# Substitutions in a minibinder against a halobacterial DUF5615 protein

The target is a DUF5615 domain-containing protein from Halobacteria, possibly a single domain of it: MRVLADEHIPPAYVSALRGEGHDIVTVGDEIALGAEDTTLLAYARETDRVILSEDTDFRGADPERKVGDHPGVLACDTAATPGEIATAVRRIEAFADGLMGTVFFVPGNWL

The starting design is a minibinder of 77 residues: PLLSATETTEKGHRMLMNIYPAEYNGVDVYDIQVDVLKPNGEPWELPMLTAKVIIAEDKLEDLAEKIFDKLEEYLDQ

Predicted starting complex, target first:
Amino acid sequence: MRVLADEHIPPAYVSALRGEGHDIVTVGDEIALGAEDTTLLAYARETDRVILSEDTDFRGADPERKVGDHPGVLACDTAATPGEIATAVRRIEAFADGLMGTVFFVPGNWL
Amino acid sequence: PLLSATETTEKGHRMLMNIYPAEYNGVDVYDIQVDVLKPNGEPWELPMLTAKVIIAEDKLEDLAEKIFDKLEEYLDQ
Repeated sequence: MRVLADEHIPPAYVSALRGEGHDIVTVGDEIALGAEDTTLLAYARETDRVILSEDTDFRGADPERKVGDHPGVLACDTAATPGEIATAVRRIEAFADGLMGTVFFVPGNWL
Repeated sequence: PLLSATETTEKGHRMLMNIYPAEYNGVDVYDIQVDVLKPNGEPWELPMLTAKVIIAEDKLEDLAEKIFDKLEEYLDQ
């Protein structure tokens, strides 16, 4: 899976996903740290990357603004282990044919 | 449930999906629940698949169909 990791994502999650063969770029490497969500979304669309973010970024916000034209979002519970996140992402890739316009909360219970 | 669907795979597994409106961390989500029955009618060995998603309501049926297609490929191998 081609992924853009938000600046708040633990490095261990990035390492675990790369270990499974996912193509991960991070915000600090490709986009200035502290970039607004609109800049991050534009980069994700231009590069066709699923966004990896914290699930708390969706708390109490207007959920309708997070629905629409994006390549997909994986919203992580950062209390989860790197292995649990990697397993969930592998299963979502297997059972959800594309993530366009969808936010998945991970790890969830995907086998 | 907002959406309920059932399909039978070519090899006789029955897939049942229920989708409920729900709340997670103060956010409105869809809770997708998928059960599988073996051809003999007994529960499949693995637990129910669940996911919480934010998606446009008019895309929800498309997502459900994609999950069923991929799950059928897995079950019929």

Nothing here has been tested at the bench: all structures and effects on binding are computed.

The target site includes a strand from T102 to F105, a loop leading to W110 and L111, a helix-and-loop stretch around F95 and D97, and a helix carrying D55, F58 and R59. Initially, the binder's fourth strand pairs with the target strand, its helix rests against target F95 and D97, and its Y24 and N25 hydrogen-bond to target D55.

Each variant is made from, and compared with, the parent sequence, meaning the best design so far. Substitutions always refer to the binder.

## Y24->D, I55->L and K70->R

Problem: What follows from Y24->D in the second strand, I55->L in a loop and K70->R in the helix?

Solution: The variant is predicted to impair binding and is set aside. Binder D24 forms a salt bridge with target R59, but gives up the tyrosine's hydrogen bond to target D55 and packing on F105. Binder N25 and V27 also lose their contacts. L55 still meets target T102, and R70 adds a hydrogen bond to the backbone of target A94. The losses around the missing ring may outweigh these gains.

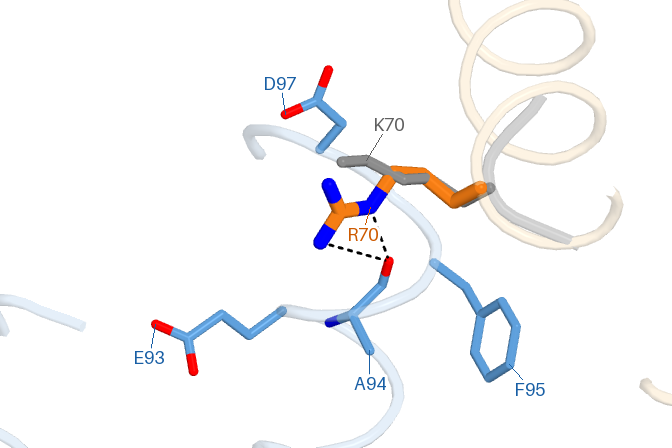
K70->R near target A94, F95 and D97, with the old side chain in gray, the new one in orange and target residues in blue. In every panel, a dashed line is a polar contact in that particular model; the text counts only contacts that most of the models share.

## Y24->F, N25->Q and K52->I

Problem: How does the binder respond to Y24->F, the adjacent loop substitution N25->Q, and K52->I in the fourth strand?

Solution: Predicted binding is essentially unchanged, so the parent sequence stays. Without a hydroxyl, binder F24 cannot hydrogen-bond to target D55, but it still lies against target F105. Binder Q25 preserves the other bond to D55, and I52 keeps both backbone pairing and packing with F105. The ring at position 24 seems to matter more than its hydroxyl.

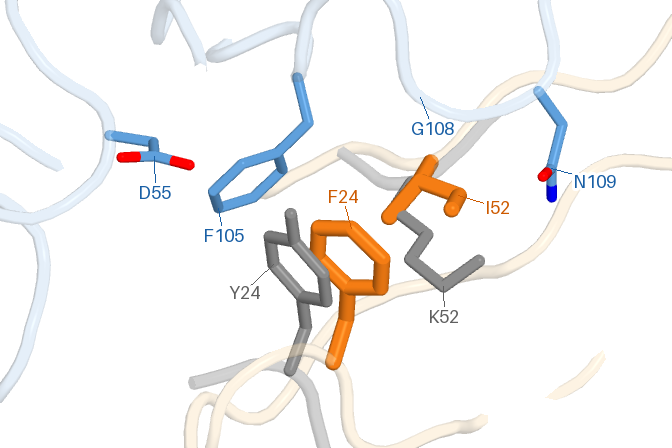
K52->I and Y24->F with target D55, F105, G108 and N109.

## L46->M, L49->F and I54->V

Problem: What do L46->M in a loop and L49->F and I54->V in the fourth strand do?

Solution: They leave predicted binding about level and are not kept. Binder residue 46 has no lasting target contact in either form. Where L49 grazed target L111, F49 settles against target F95 and W110, with no net benefit. Binder V54 retains the backbone bond to target V103 and packing on V103 and F105, and reaches target K66. A smaller branched hydrocarbon appears acceptable here.

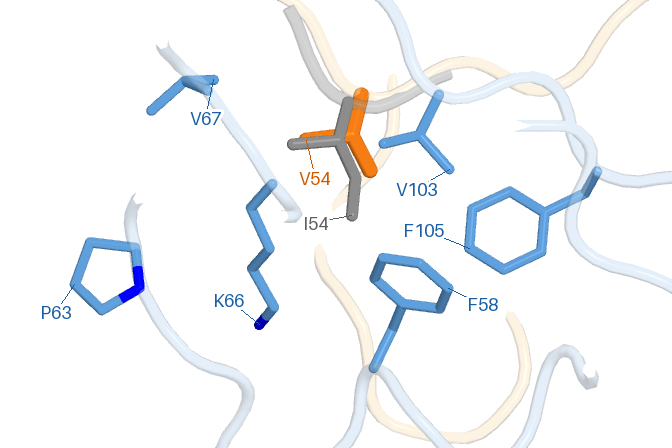
I54->V among target F58, K66, V103 and F105.

## A51->I, K66->R and L71->V

Problem: How does A51->I in the fourth strand fare alongside K66->R and L71->V in the helix?

Solution: This combination is predicted to improve binding greatly and becomes the parent sequence. Binder A51 touched only target W110, whereas I51 spans F104 and W110, plausibly filling space between the rings. Binder K66 simply leaned on target D97; R66 also hydrogen-bonds to the backbone of target A96, D97 and G98, a role suited to arginine's several donors. Binder residue 71 shifts from target F95 to L111, and Y24 gains packing on target D55. No substitution can be credited alone.

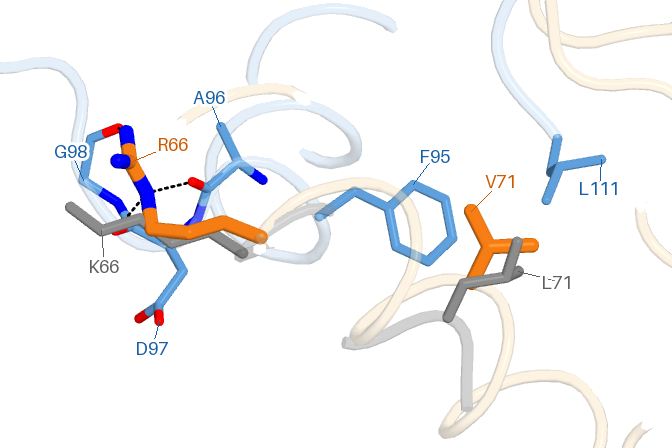
K66->R and L71->V beside target F95, A96, D97, G98 and L111.

## I54->T and L63->I

Problem: What happens with I54->T in the fourth strand and L63->I in the helix?

Solution: The pair is predicted to impair binding severely and is dropped. Binder T54 keeps its backbone bond and its contact with target F105, but no longer packs against target K66 or V103. I63 adds target T102 to the leucine's contact with F104. Elsewhere, binder Y24, N25 and R66 each lose an interaction. Threonine resembles the tolerated valine in shape, so its hydroxyl may suit this nonpolar patch poorly, though I63 could share responsibility.

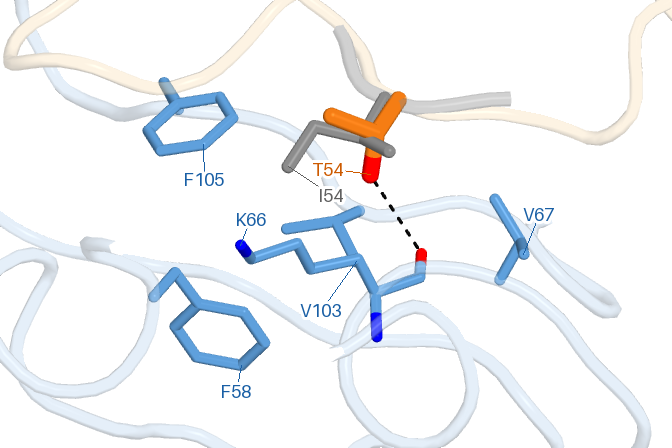
I54->T with target F58, K66, V103 and F105.

## V27->R and V29->L

Problem: What is the effect of V27->R and V29->L, both in the third strand?

Solution: Predicted binding falls sharply, and the parent sequence stands. Binder R27 trades valine's packing on target F58 for a salt bridge with target D57, which also places it near the like charge of target R59. L29 still contacts target F105, but binder Y24 and N25 both let go of target D55. Repulsion and lost contacts probably cost more than the salt bridge returns.

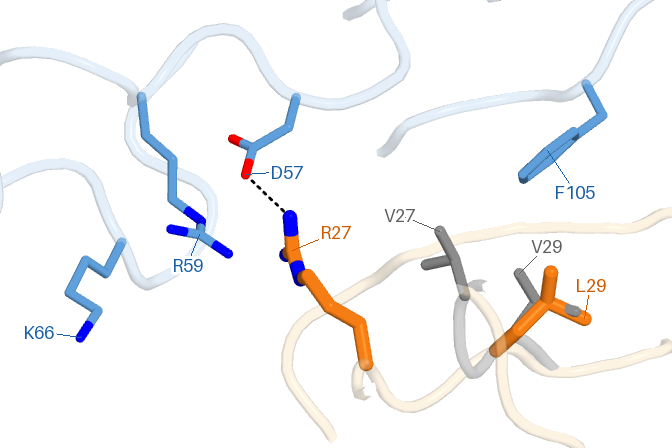
V27->R and V29->L near target D57, R59 and F105, with the old binder overlaid on the new pose.

## P47->M and Y74->A

Problem: Where do the loop substitution P47->M and the helix substitution Y74->A lead?

Solution: Together they are predicted to impair binding, so neither is retained. Binder P47 only brushed target N109 and L111, and M47 makes no stable contact. Binder Y74 lay against target F95, which alanine scarcely reaches. Lost aromatic packing is a likely cause, although removing proline may also loosen the loop.

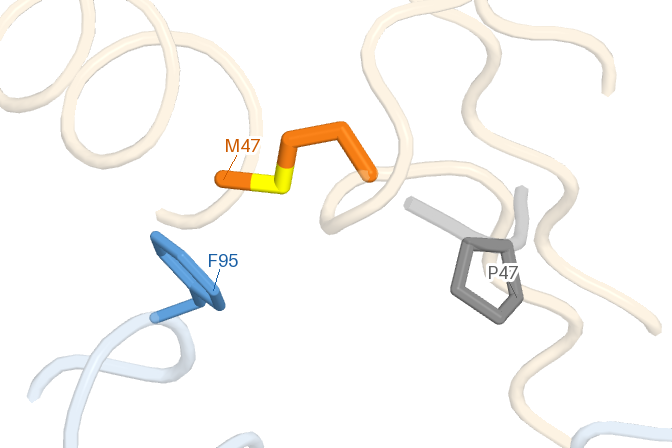
P47->M with target F95, the old binder superimposed on the new pose.

## I54->R and L63->Q

Problem: How do I54->R in the fourth strand and L63->Q in the helix affect binding?

Solution: The model predicts a large impairment, and the variant is discarded. Binder R54 keeps its contacts with target V103 and F105, loses target K66 and hydrogen-bonds to the backbone of target F58. Q63 swaps packing on target F104 for hydrogen bonds to target T102 and the G98 backbone, while binder R66 loses its bonds to target A96 and G98. The new bonds may not repay the cost of taking polar groups out of water.

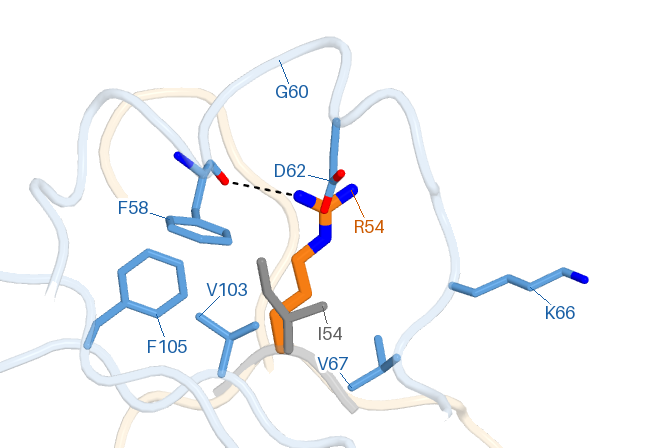
I54->R among target F58, K66, V103 and F105.

## Y24->R, T50->Q and V53->H

Problem: What comes of Y24->R in the second strand with T50->Q and V53->H in the fourth?

Solution: These are predicted to impair binding heavily and are left behind. No reliable pose emerges, so the new contacts are unknown. Previously, binder Y24 met target D55 and F105, T50 paired with the backbone of target N109, and V53 sat against target T102 and F104. Replacing an aromatic ring and a strand-favoring valine with polar groups may remove too much packing at once.

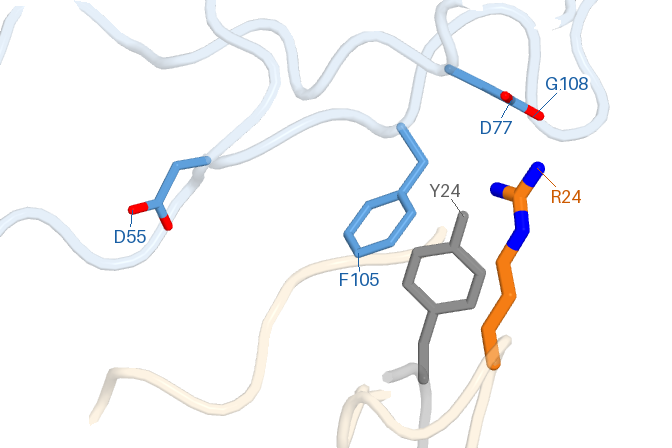
Y24->R with target D55, D77, F105 and G108.

## V53->S, I54->F and L63->N

Problem: What results from V53->S and I54->F in the fourth strand, plus L63->N in the helix?

Solution: A steep drop in binding is predicted, leaving the parent sequence in place. Again the binder cannot be placed with confidence. Its V53 and L63 both covered target F104, and serine and asparagine offer little nonpolar surface for that job. Phenylalanine may also be too bulky for the space I54 occupied beside target V103 and F105.

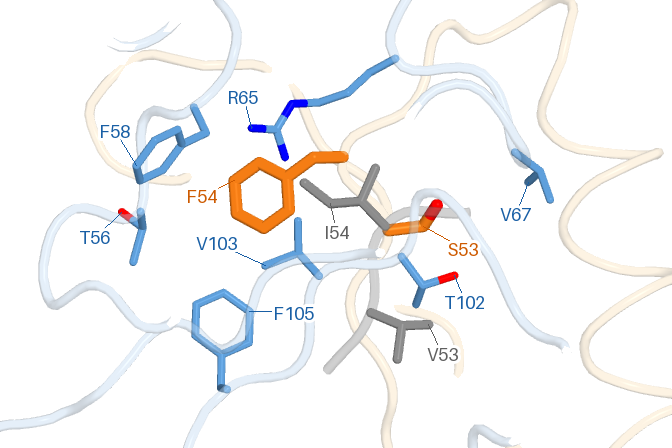
I54->F and V53->S near target F58, T102, V103 and F105.

## M48->A and E65->R

Problem: What do M48->A in a loop and E65->R in the helix bring?

Solution: The pair is predicted to improve binding and enters the parent sequence. Binder residue 48 keeps its backbone hydrogen bond to target N109, and residue 65 has no persistent target contact before or after. Binder N25 actually loses its bond to target D55, as does R66 with target D97 and G98. The contacts do not explain the gain.

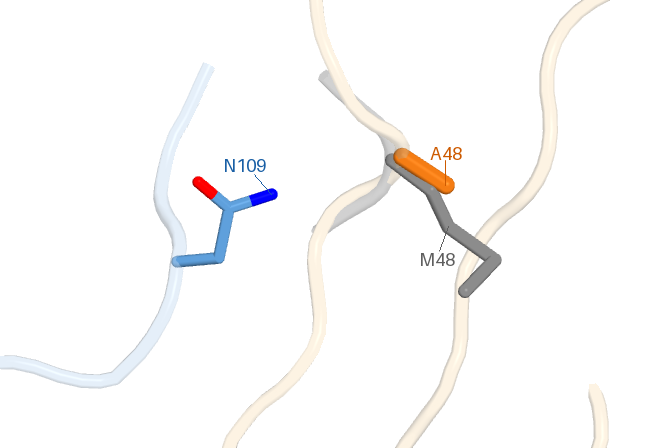
M48->A beside target N109.

## L46->V and T50->N

Problem: How do L46->V in a loop and T50->N in the fourth strand compare with the parent sequence?

Solution: No appreciable change in binding is predicted, and neither is adopted. Binder residue 46 still lacks a regular contact, and N50 pairs with target N109 through the backbone, as threonine did. Binder A48 moves from target N109 to L111, which Y74 also reaches, while Y24 and V53 shed some packing. These shifts seem to cancel.

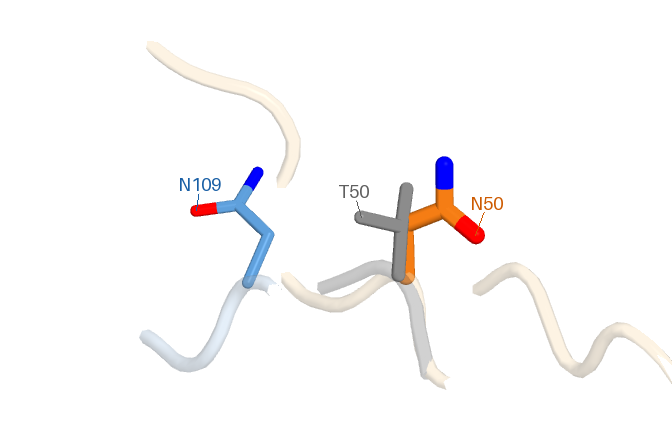
T50->N beside target N109.

## A48->G, R66->M and K70->R

Problem: What happens when A48->G in a loop joins R66->M and K70->R in the helix?

Solution: The variant is predicted to impair binding substantially and is not kept. Binder G48 loses the hydrogen bond to target N109, perhaps through added flexibility. M66 rests on target A96 and D97 but cannot replace arginine's hydrogen bond to the A96 backbone. R70 gains a salt bridge with target D97 and a bond to the A94 backbone, evidently without compensating. Binder V71 also leaves target L111.

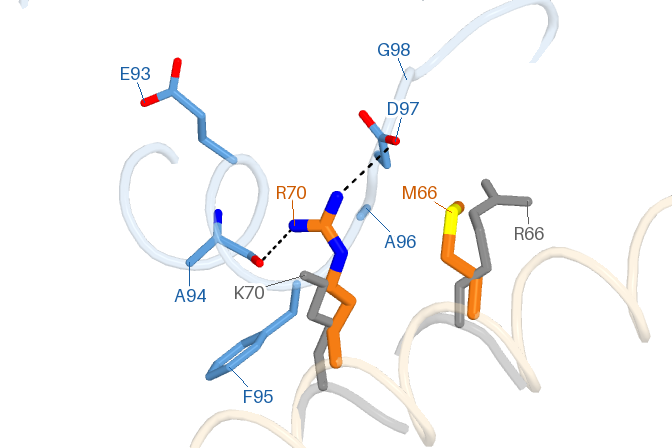
K70->R and R66->M along target A94, F95, A96, D97 and G98.

## I67->M and L75->V

Problem: What is the effect of I67->M and L75->V, both in the helix?

Solution: Predicted binding is much weaker, so the parent sequence is retained. Either side chain at binder position 67 only skims target F95 and A96, and position 75 makes no consistent contact. Elsewhere, binder A48 loses its bond to target N109 and Y24 and V71 lose packing, while T50, I54 and R66 gain contacts. The local contacts offer no explanation; altered packing within the binder is one possibility.

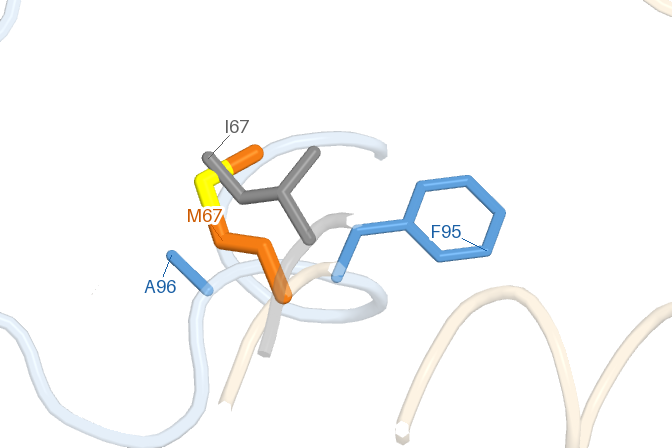
I67->M near target F95 and A96.

## N25->K, T50->N and K52->P

Problem: How does N25->K in a loop fare with T50->N and K52->P in the fourth strand?

Solution: This set is predicted to improve binding and is carried forward. Binder N25 had little contact with target D55 and R59, whereas K25 forms salt bridges with target D55 and D77. N50 retains a backbone bond to target N109. P52 still packs on target F105 but, lacking an amide hydrogen, loses the backbone pairing. Binder I54 gains target F58 and R66 regains D97, while Y24 releases target D55 and A48 releases N109. Lysine reaching two acidic groups is a plausible driver, though it is not tested alone.

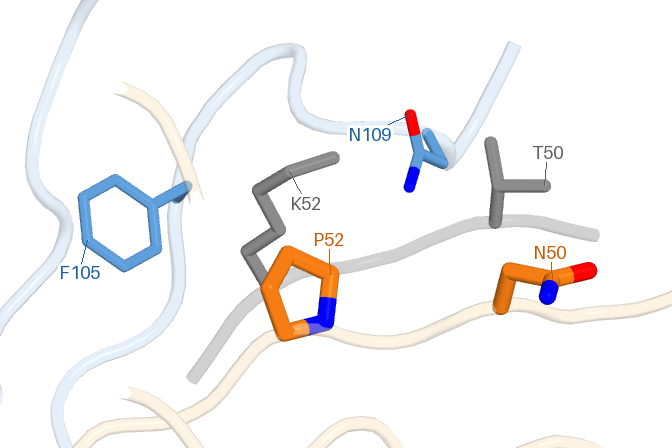
K52->P and T50->N with target F105 and N109.

## I67->M and L75->V

Problem: What do the same two helix substitutions, I67->M and L75->V, do in the updated parent sequence?

Solution: This time predicted binding holds about steady, and the parent sequence stays. Binder M67 now packs against target A96 and F104, while V75 still has no settled contact. Binder I51 and P52 gain target N109, but V53 and I55 lose target T102. The contrast with the previous variant carrying this pair suggests that its effect depends on the surrounding sequence.

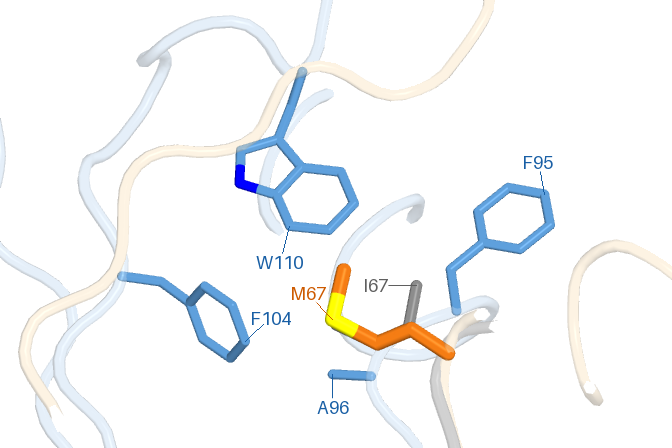
I67->M with target F95, A96, F104 and W110.

## The resulting design

The best design carries N25->K, M48->A, T50->N, A51->I, K52->P, E65->R, K66->R and L71->V. It is predicted to bind far better than the starting design, and its interface is modelled with confidence.

Its sequence is: PLLSATETTEKGHRMLMNIYPAEYKGVDVYDIQVDVLKPNGEPWELPALNIPVIIAEDKLEDLARRIFDKVEEYLDQ

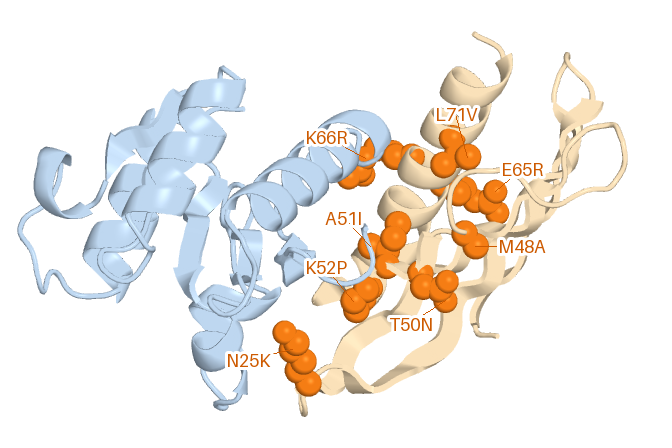
The final complex, with the target pale blue, the binder pale orange and side chains that differ from the start as orange spheres.

## What this target wants from a binder

The predictions favor a nonpolar binder strand laid along target T102 to F105. Binder I51 fits against target F104 and W110, V53 and the helix residue L63 cover target T102 and F104, and isoleucine or valine at 54 pairs with the backbone of target V103. Aromatic rings at binder positions 24 and 74 are favored against target F105 and F95, respectively.

Around this core, the predictions favor lysine at binder position 25 for target D55 and D77, and arginine at 66 for the target backbone around D97.

They disfavor polar replacements at binder positions 53, 54 and 63, a bulky ring at 54, a charge at 24, and arginine at 27 near target R59. An extra salt bridge or hydrogen bond does not by itself secure a predicted gain. Because every variant combines substitutions, each of these preferences remains an inference.